An antibody Fv against a bacterial NIPSNAP family protein

A proline at the end of a helix, beside a loop bearing two asparagines, marked the binding site on this bacterial NIPSNAP family protein (possibly a single domain of it). All structures and binding effects described here were computed rather than measured.

Target sequence: MIYEMRTYDVKPGLLAAYLKLFNDVGMPERKPYNNLVGFWFTEFGPLNQVIHIWKWDSLDQRTLLRAELMQNPKWTNNFLPLAMPMLNKMTSVILNPAQFSPLQ

Starting Fv: VH: QVQLQESGPGLVAPSQSLSITCTVSGFSLRYRVVNWVRQPPGKGLEWLGMILVFDDTDYNSALKSRLSISKDNSKSQVFLKMNSLHTDDTARYYCARDKKGGLAYWGQGTTVTVSS VL: DIVLTQSPASLSASVGETVTITCRASGNAKNFVAWYQQKQGKSPQLLVYYANKLADGVPSRFSGSGSGTQYSLKINSLQPDDFGSYYCQHDESYTFTFGGGTKLEIK

Computed backbone of the complex, before any changes:
Amino acid sequence: MIYEMRTYDVKPGLLAAYLKLFNDVGMPERKPYNNLVGFWFTEFGPLNQVIHIWKWDSLDQRTLLRAELMQNPKWTNNFLPLAMPMLNKMTSVILNPAQFSPLQ
Amino acid sequence: QVQLQESGPGLVAPSQSLSITCTVSGFSLRYRVVNWVRQPPGKGLEWLGMILVFDDTDYNSALKSRLSISKDNSKSQVFLKMNSLHTDDTARYYCARDKKGGLAYWGQGTTVTVSS
Amino acid sequence: DIVLTQSPASLSASVGETVTITCRASGNAKNFVAWYQQKQGKSPQLLVYYANKLADGVPSRFSGSGSGTQYSLKINSLQPDDFGSYYCQHDESYTFTFGGGTKLEIK
Repeated sequence: MIYEMRTYDVKPGLLAAYLKLFNDVGMPERKPYNNLVGFWFTEFGPLNQVIHIWKWDSLDQRTLLRAELMQNPKWTNNFLPLAMPMLNKMTSVILNPAQFSPLQ
Repeated sequence: QVQLQESGPGLVAPSQSLSITCTVSGFSLRYRVVNWVRQPPGKGLEWLGMILVFDDTDYNSALKSRLSISKDNSKSQVFLKMNSLHTDDTARYYCARDKKGGLAYWGQGTTVTVSS
Repeated sequence: DIVLTQSPASLSASVGETVTITCRASGNAKNFVAWYQQKQGKSPQLLVYYANKLADGVPSRFSGSGSGTQYSLKINSLQPDDFGSYYCQHDESYTFTFGGGTKLEIK
């Protein structure tokens, strides 16, 4: 199992709207993958950030499933056009679990 | 190249259990969801449930208490089990795979008759 | 849950005619509507997804339209192979519901 941690800087004032949009429109289209580990937002330190972690069997699985997601009109027409303007910056890192991690 | 094929028992007695196997090829169950749909004779289509990429399941709420879906990724097989059969469960049973928001690939279906 | 009401329940038409089948949703379906063709004794085949996008390999004489609560499938210049049953389907978070179907018969 590998993990992908995504960190997005949300424009000030849009955090609640972004979370609602992701919940109402984005998450339903991610349902078939059922691979969300957690979705958090910051209250201290860097403000207006969301941090979300997704599990994958491999990078090949990630590549194929994200390509399918990008061909889904509910994602590309109903989610992305509303979500992307709310964001200032997006980062993604791939993580390997340490041997002692409860998530393997 | 994407293919799905159902294999089931044909005739089953009431109160018994139904087991159907969907064998897939041309894609991996590690990357794709499989759905189950049934169609009673002369009637419309009814979605039964699906098995997700990471083995969780989602069921038609009306049938959830009697349904179990599982899979074996290495054998490319998805399994449907339905308990406590009634004659109303007589139908053609399909497995199907979605693409772009529709059920784009269907098996041929297998007919199950529930009768004494 | 969104309930789909198809009309008409049956329809007779001749080869070469143009027909329209409608699907009314009990609430805003957000264009999450698909259309299927099922020939006698065969599996359903996807025709249209996302209200108006043609599935791969579907002839352009099929078209989908609509928004909100009203959706339609149009078949231009009917061919002999087009006779069978047609179903609309709503997809909400990969929970699928089907309309009652429309049987299209040769006149």

Antibody residues are labelled HC (heavy chain) or LC (light chain) and numbered sequentially along each chain, without an antibody numbering scheme. Unlabelled residues belong to the target. Each step was made from, and compared with, the best design so far.

Step 1. HC R30E + LC F32W was predicted to bind more weakly and was dropped. In CDR-H1, HC R30 had formed a salt bridge with D57; in CDR-L1, LC F32 had rested against K74 and N78. Glutamate might have repelled D57, but the variant could not be placed reliably, so the cause remained uncertain.

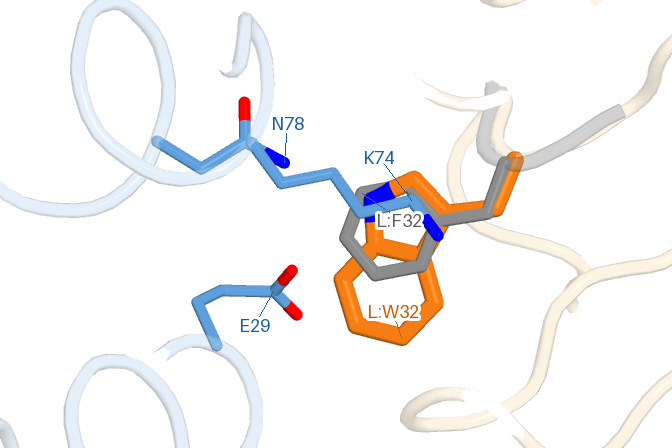
LC F32W near E29, K74 and N78, with the old side chain gray, the new one orange and target residues blue. Throughout, dashed lines are the polar contacts of just the one model drawn; the text follows the consensus of the predictions, so the two can differ.

Step 2. HC R30N + LC Y50A was predicted to be harmful. HC N30 kept a backbone hydrogen bond to Q61 but lacked the D57 salt bridge. In CDR-L2, LC Y50 had covered P73, K74, N77 and N78 and hydrogen-bonded to N78. Alanine made no lasting contact, and neighbouring LC contacts with that helix also disappeared.

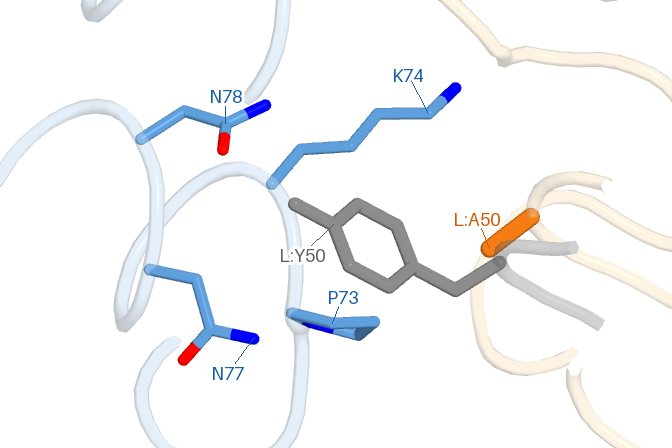
LC Y50A with P73, K74, N77 and N78.

Step 3. LC Y50W was predicted to be neutral and was not retained. Tryptophan packed only on P73, but LC F32 also reached that proline, and LC D91 gained a backbone hydrogen bond to K74. Such rearrangements may have offset the lost tyrosine contacts.

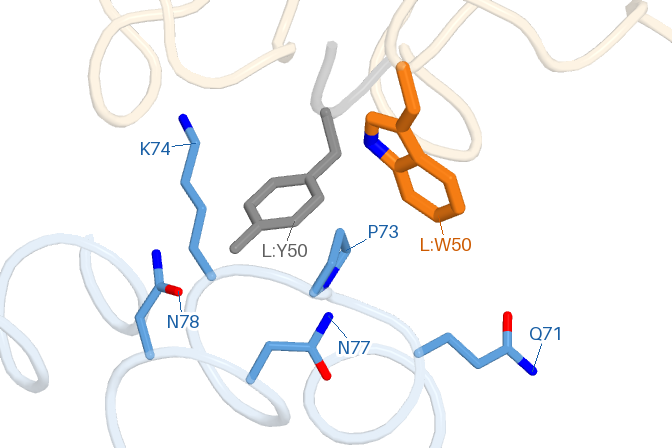
LC Y50W with Q71, P73, K74, N77 and N78.

Step 4. HC R30T + HC R32Y left predicted binding about the same, and the starting design stayed. These CDR-H1 replacements removed the salt bridges to D57 and E68. Threonine preserved the backbone bond to Q61, while tyrosine packed on L64 and E68 and hydrogen-bonded to E68, apparently an even trade.

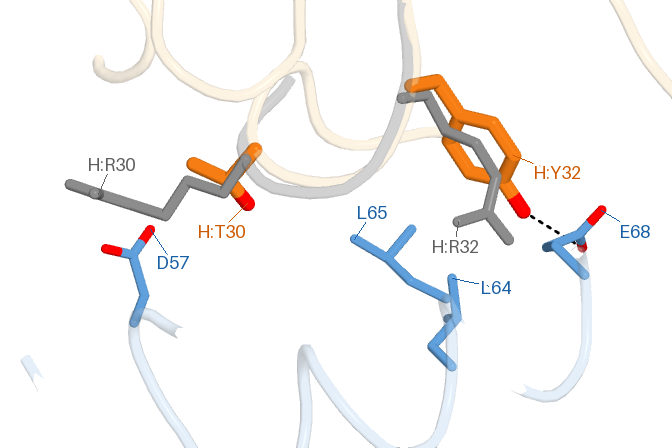
HC R30T + HC R32Y with D57, L64, L65 and E68.

Step 5. HC L52A + LC F32Y was predicted to bind more tightly and became the best design so far. In CDR-H2, alanine kept the leucine's contact with P32 but released N34. HC F54 now packed on N34 and made backbone hydrogen bonds with Y33 and N34, perhaps because the loop could settle closer. LC Y32 retained the K74 and N78 contacts. Neither replacement was tested alone.

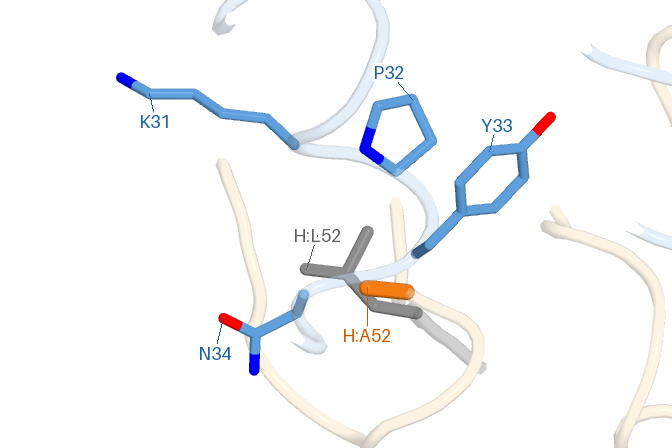
HC L52A with K31, P32, Y33 and N34.

Step 6. HC R30F + HC D56K + LC D91S + LC Y94K was predicted to be strongly deleterious. The original residues had formed salt bridges with D57 (HC R30) and K74 (LC D91) and packed on N34 (HC D56) and P32 (LC Y94). New lysines might have been unwelcome near K31, but no reliable binding geometry emerged to test that idea.

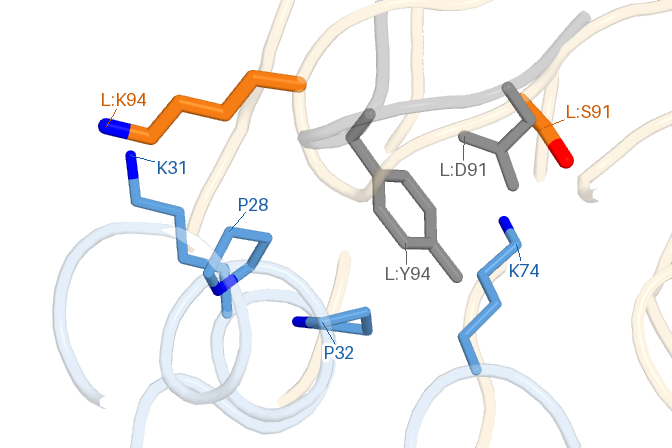
LC D91S + LC Y94K, laid onto the earlier design's pose, with P28, K31, P32 and K74.

Step 7. LC Y94I, in CDR-L3, was predicted to be harmless but was not carried forward. Isoleucine kept the P32 contact and added K31, suggesting that this surface did not require an aromatic ring.

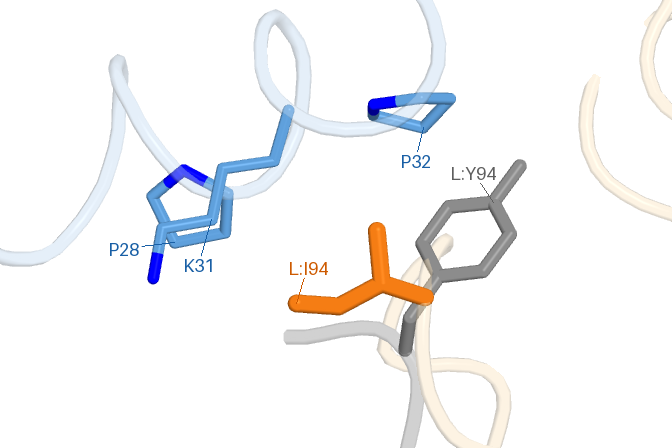
LC Y94I with P28, K31 and P32.

Step 8. HC F54I was predicted to bind far more weakly. The CDR-H2 phenylalanine had lain among M1, N34, N35, K55, W56, D57 and Q61. Isoleucine kept only the K55 packing and the backbone bond to N34. A short, branched side chain probably could not fill the space as the flat ring had.

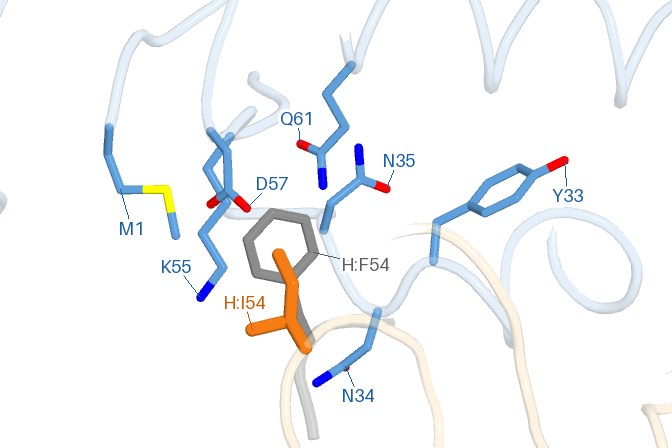
HC F54I with M1, Y33, N34, N35, K55, D57 and Q61.

Step 9. HC G102E was predicted to be beneficial and was kept. This CDR-H3 glycine had made no persistent contact, whereas glutamate formed a salt bridge with K74. HC K100 also gained a backbone hydrogen bond to E68. Both plausibly contributed, with the acid complementing the lysine's positive charge.

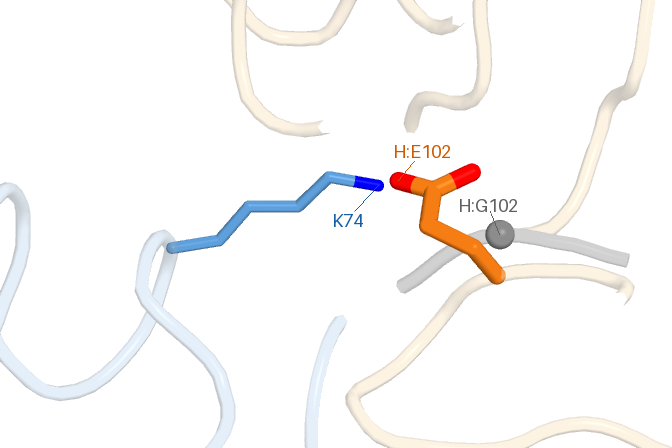
HC G102E with K74.

Step 10. HC F54Y + LC K30R gave no clear change in predicted binding and was set aside. Tyrosine preserved the backbone bonds and exchanged packing on M1, W56 and Q61 for hydrogen bonds to D57 and Q61. In CDR-L1, where lysine had only grazed N78, LC R30 hydrogen-bonded to D24 and N78. The new bonds may merely have replaced bonds to water.

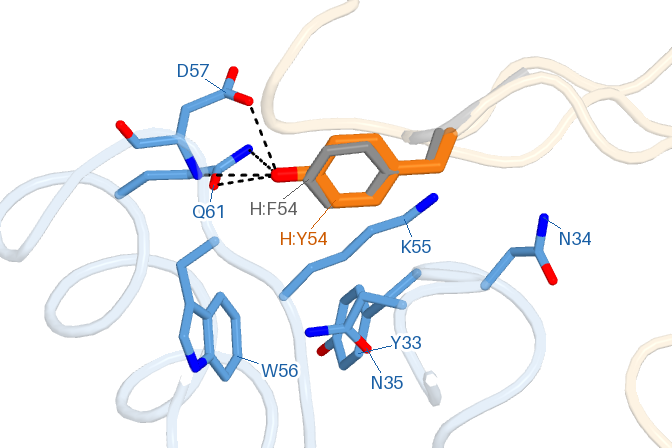
HC F54Y with Y33, N34, N35, K55, W56, D57 and Q61.

Step 11. HC A52Q + LC S93G was predicted to be neutral, so neither was adopted. Glutamine still packed on P32 and hydrogen-bonded to the K31 backbone, but HC F54 lost its bond with Y33, a possible trade-off. In CDR-L3, serine had brushed P28 and K31; glycine brushed only P28.

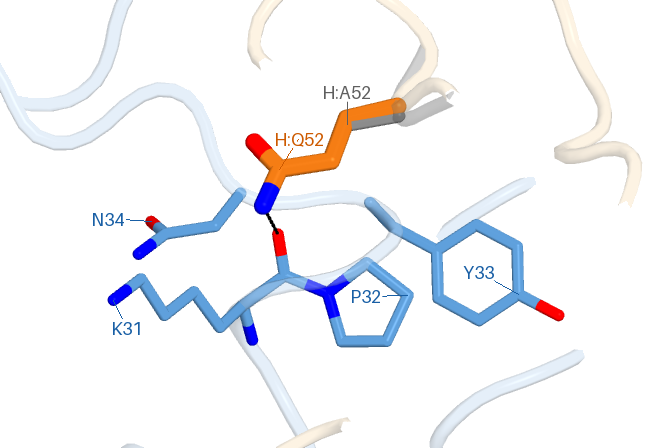
HC A52Q with K31, P32, Y33 and N34.

Step 12. HC Y31S + LC Y94E was predicted to bind about as well and was not kept. Serine gave up the CDR-H1 tyrosine's packing on Q61 and L64. LC E94 exchanged the P32 contact for packing and a salt bridge with K31, which may have compensated.

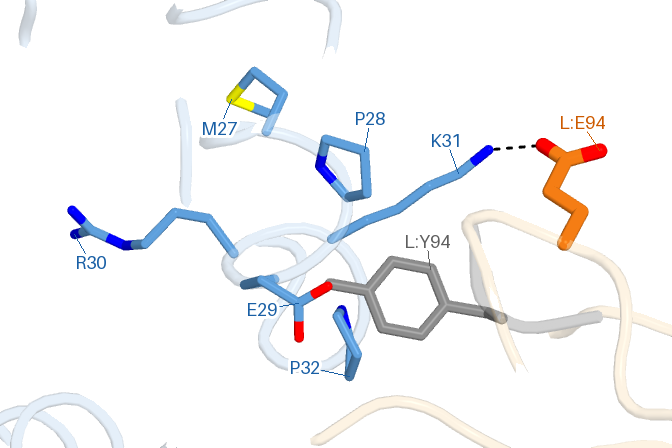
LC Y94E with P28, E29, K31 and P32.

Step 13. HC Y31D + HC V33A, both in CDR-H1, was predicted to be helpful and became the best design so far. Aspartate retained packing on L64 but not Q61, and alanine touched P32 as valine had. These contacts did not explain the gain.

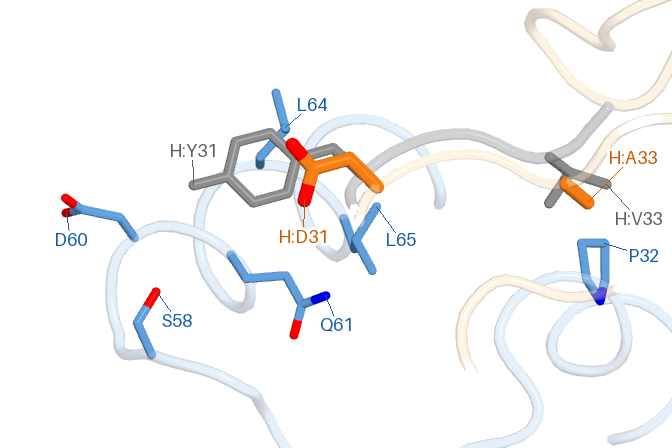
HC Y31D + HC V33A with P32, D60, Q61, L64 and L65.

Step 14. LC Y32R + LC D91R was predicted to bind more weakly. LC R32 still packed on K74 and now hydrogen-bonded to N78. In CDR-L3, LC R91 bonded to E29 and the P28 backbone, but put a positive charge near K74, the aspartate's former salt-bridge partner. Repulsion may have outweighed the new bonds.

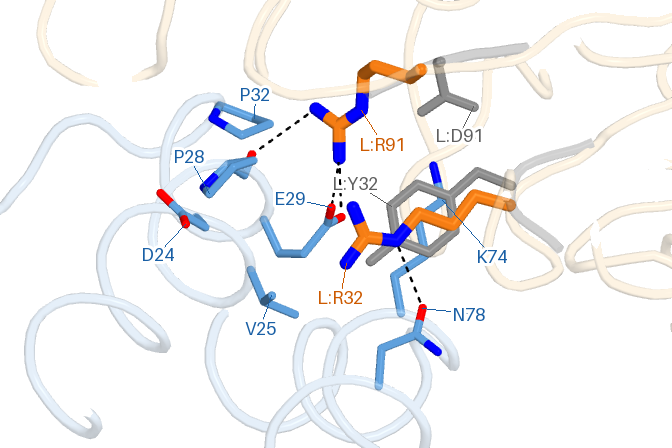
LC Y32R + LC D91R with P28, E29, K74 and N78.

Step 15. HC D56F + HC E102L was predicted to be harmless, without displacing the best design so far. In CDR-H2, phenylalanine extended the aspartate's N34 packing to K31 and P32. Leucine lost the K74 salt bridge, and HC F54 lost its bond with Y33. The broader packing and new hydrogen bonds to Q61 and Q71 may have balanced these losses.

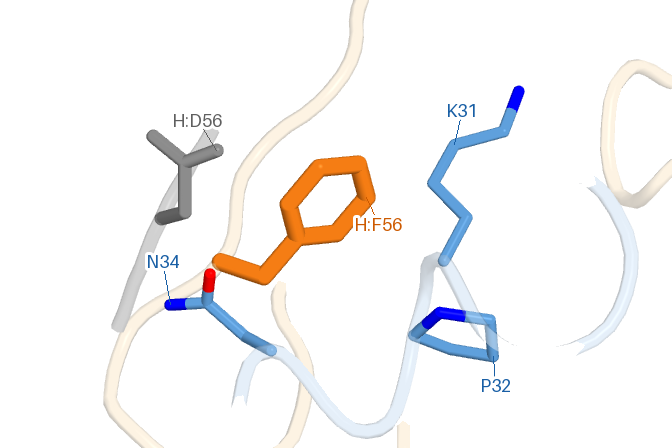
HC D56F with K31, P32 and N34.

Step 16. HC D98N + HC K99S + LC S93N + LC T95I was predicted to bind more tightly, and all were kept. The CDR-H3 pair remained marginal to the interface, and LC I95, like threonine, made no stable contact. LC N93, unlike the loosely touching serine, packed on P28 and made a backbone hydrogen bond to K31. LC Y94 gained P28 packing and a hydrogen bond to E29. CDR-L3 seemed better seated, though no replacement could be singled out.

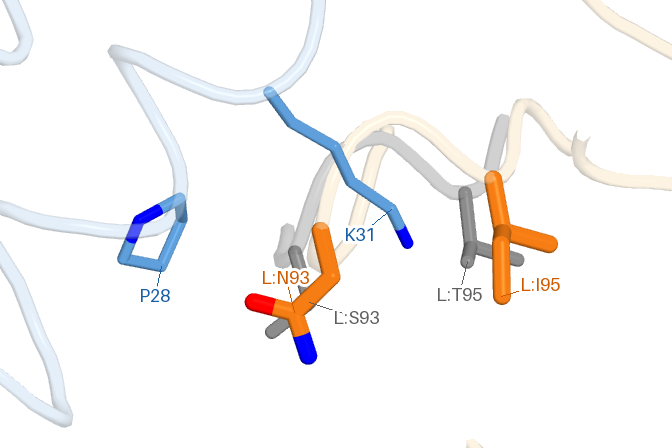
LC S93N + LC T95I with P28 and K31.

Step 17. HC S99G + LC N93A was predicted to be neutral and was not adopted. Glycine skimmed E68 as serine had, and alanine kept P28 but lost the bond to K31. The HC K100 bond to E68 and the HC E102 salt bridge also vanished, so none of these bonds appeared indispensable.

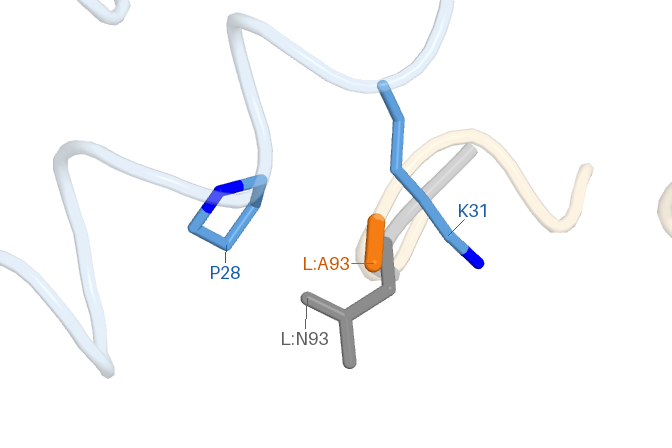
LC N93A with P28 and K31.

Step 18. HC F54R + LC Y94F was predicted to be severely harmful. Arginine formed a salt bridge with D57 and hydrogen-bonded to Q61, but lost the backbone bonds to Y33 and N34 and packing on W56, D57 and Q61. LC F94, lacking a hydroxyl, lost hydrogen bonds to E29 and N72. The loss fitted a preference for a ring at HC 54, although arginine was not tested alone.

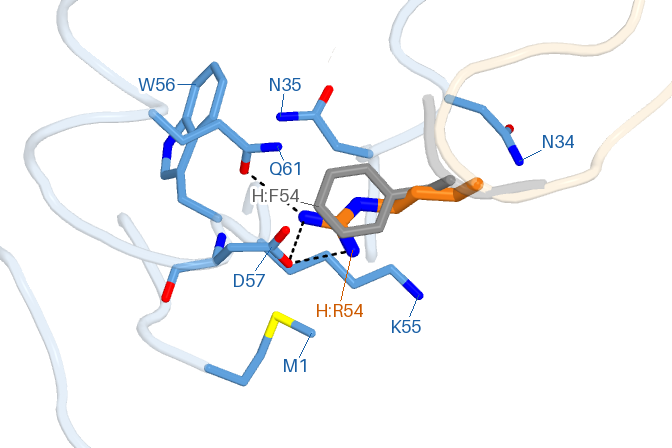
HC F54R with M1, N34, N35, K55, W56, D57 and Q61.

The best design overall came from step 16 and carried HC Y31D + V33A + L52A + D98N + K99S + G102E and LC F32Y + S93N + T95I. Its modelled interface was confident, and it was predicted to bind far more tightly than the starting Fv.

Final Fv: VH: QVQLQESGPGLVAPSQSLSITCTVSGFSLRDRAVNWVRQPPGKGLEWLGMIAVFDDTDYNSALKSRLSISKDNSKSQVFLKMNSLHTDDTARYYCARNSKGELAYWGQGTTVTVSS VL: DIVLTQSPASLSASVGETVTITCRASGNAKNYVAWYQQKQGKSPQLLVYYANKLADGVPSRFSGSGSGTQYSLKINSLQPDDFGSYYCQHDENYIFTFGGGTKLEIK

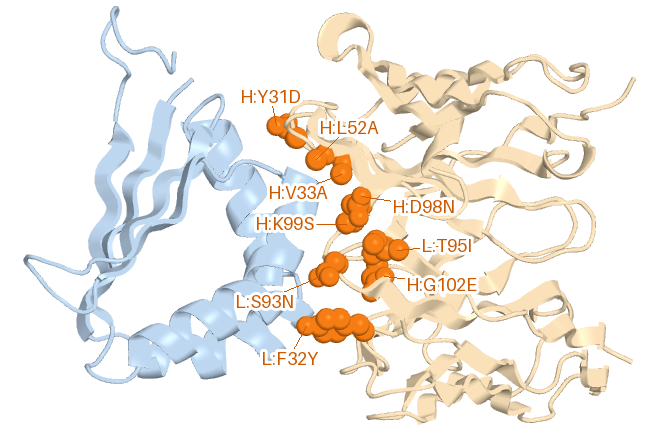
The final complex, with the target pale blue, the binder pale orange and side chains differing from the start as orange spheres.

The predictions favored, above all, phenylalanine or tyrosine at HC 54, lying among N34, N35, K55 and D57, with the CDR-H2 backbone bonded to P32 through N34. Alanines at HC 33 and HC 52 sufficed against P32. The helix from P73 to N78 suited aromatic residues at LC 32 and LC 50, and K74 suited acids at LC 91 and HC 102, although the latter was dispensable in some combinations. LC 94 accepted aromatic, aliphatic or acidic side chains near K31 and P32.

The predictions disfavored isoleucine at HC 54. With less certainty, because other replacements accompanied them, they also argued against arginine there, alanine at LC 50, glutamate at HC 30 and added positive charge beside K74.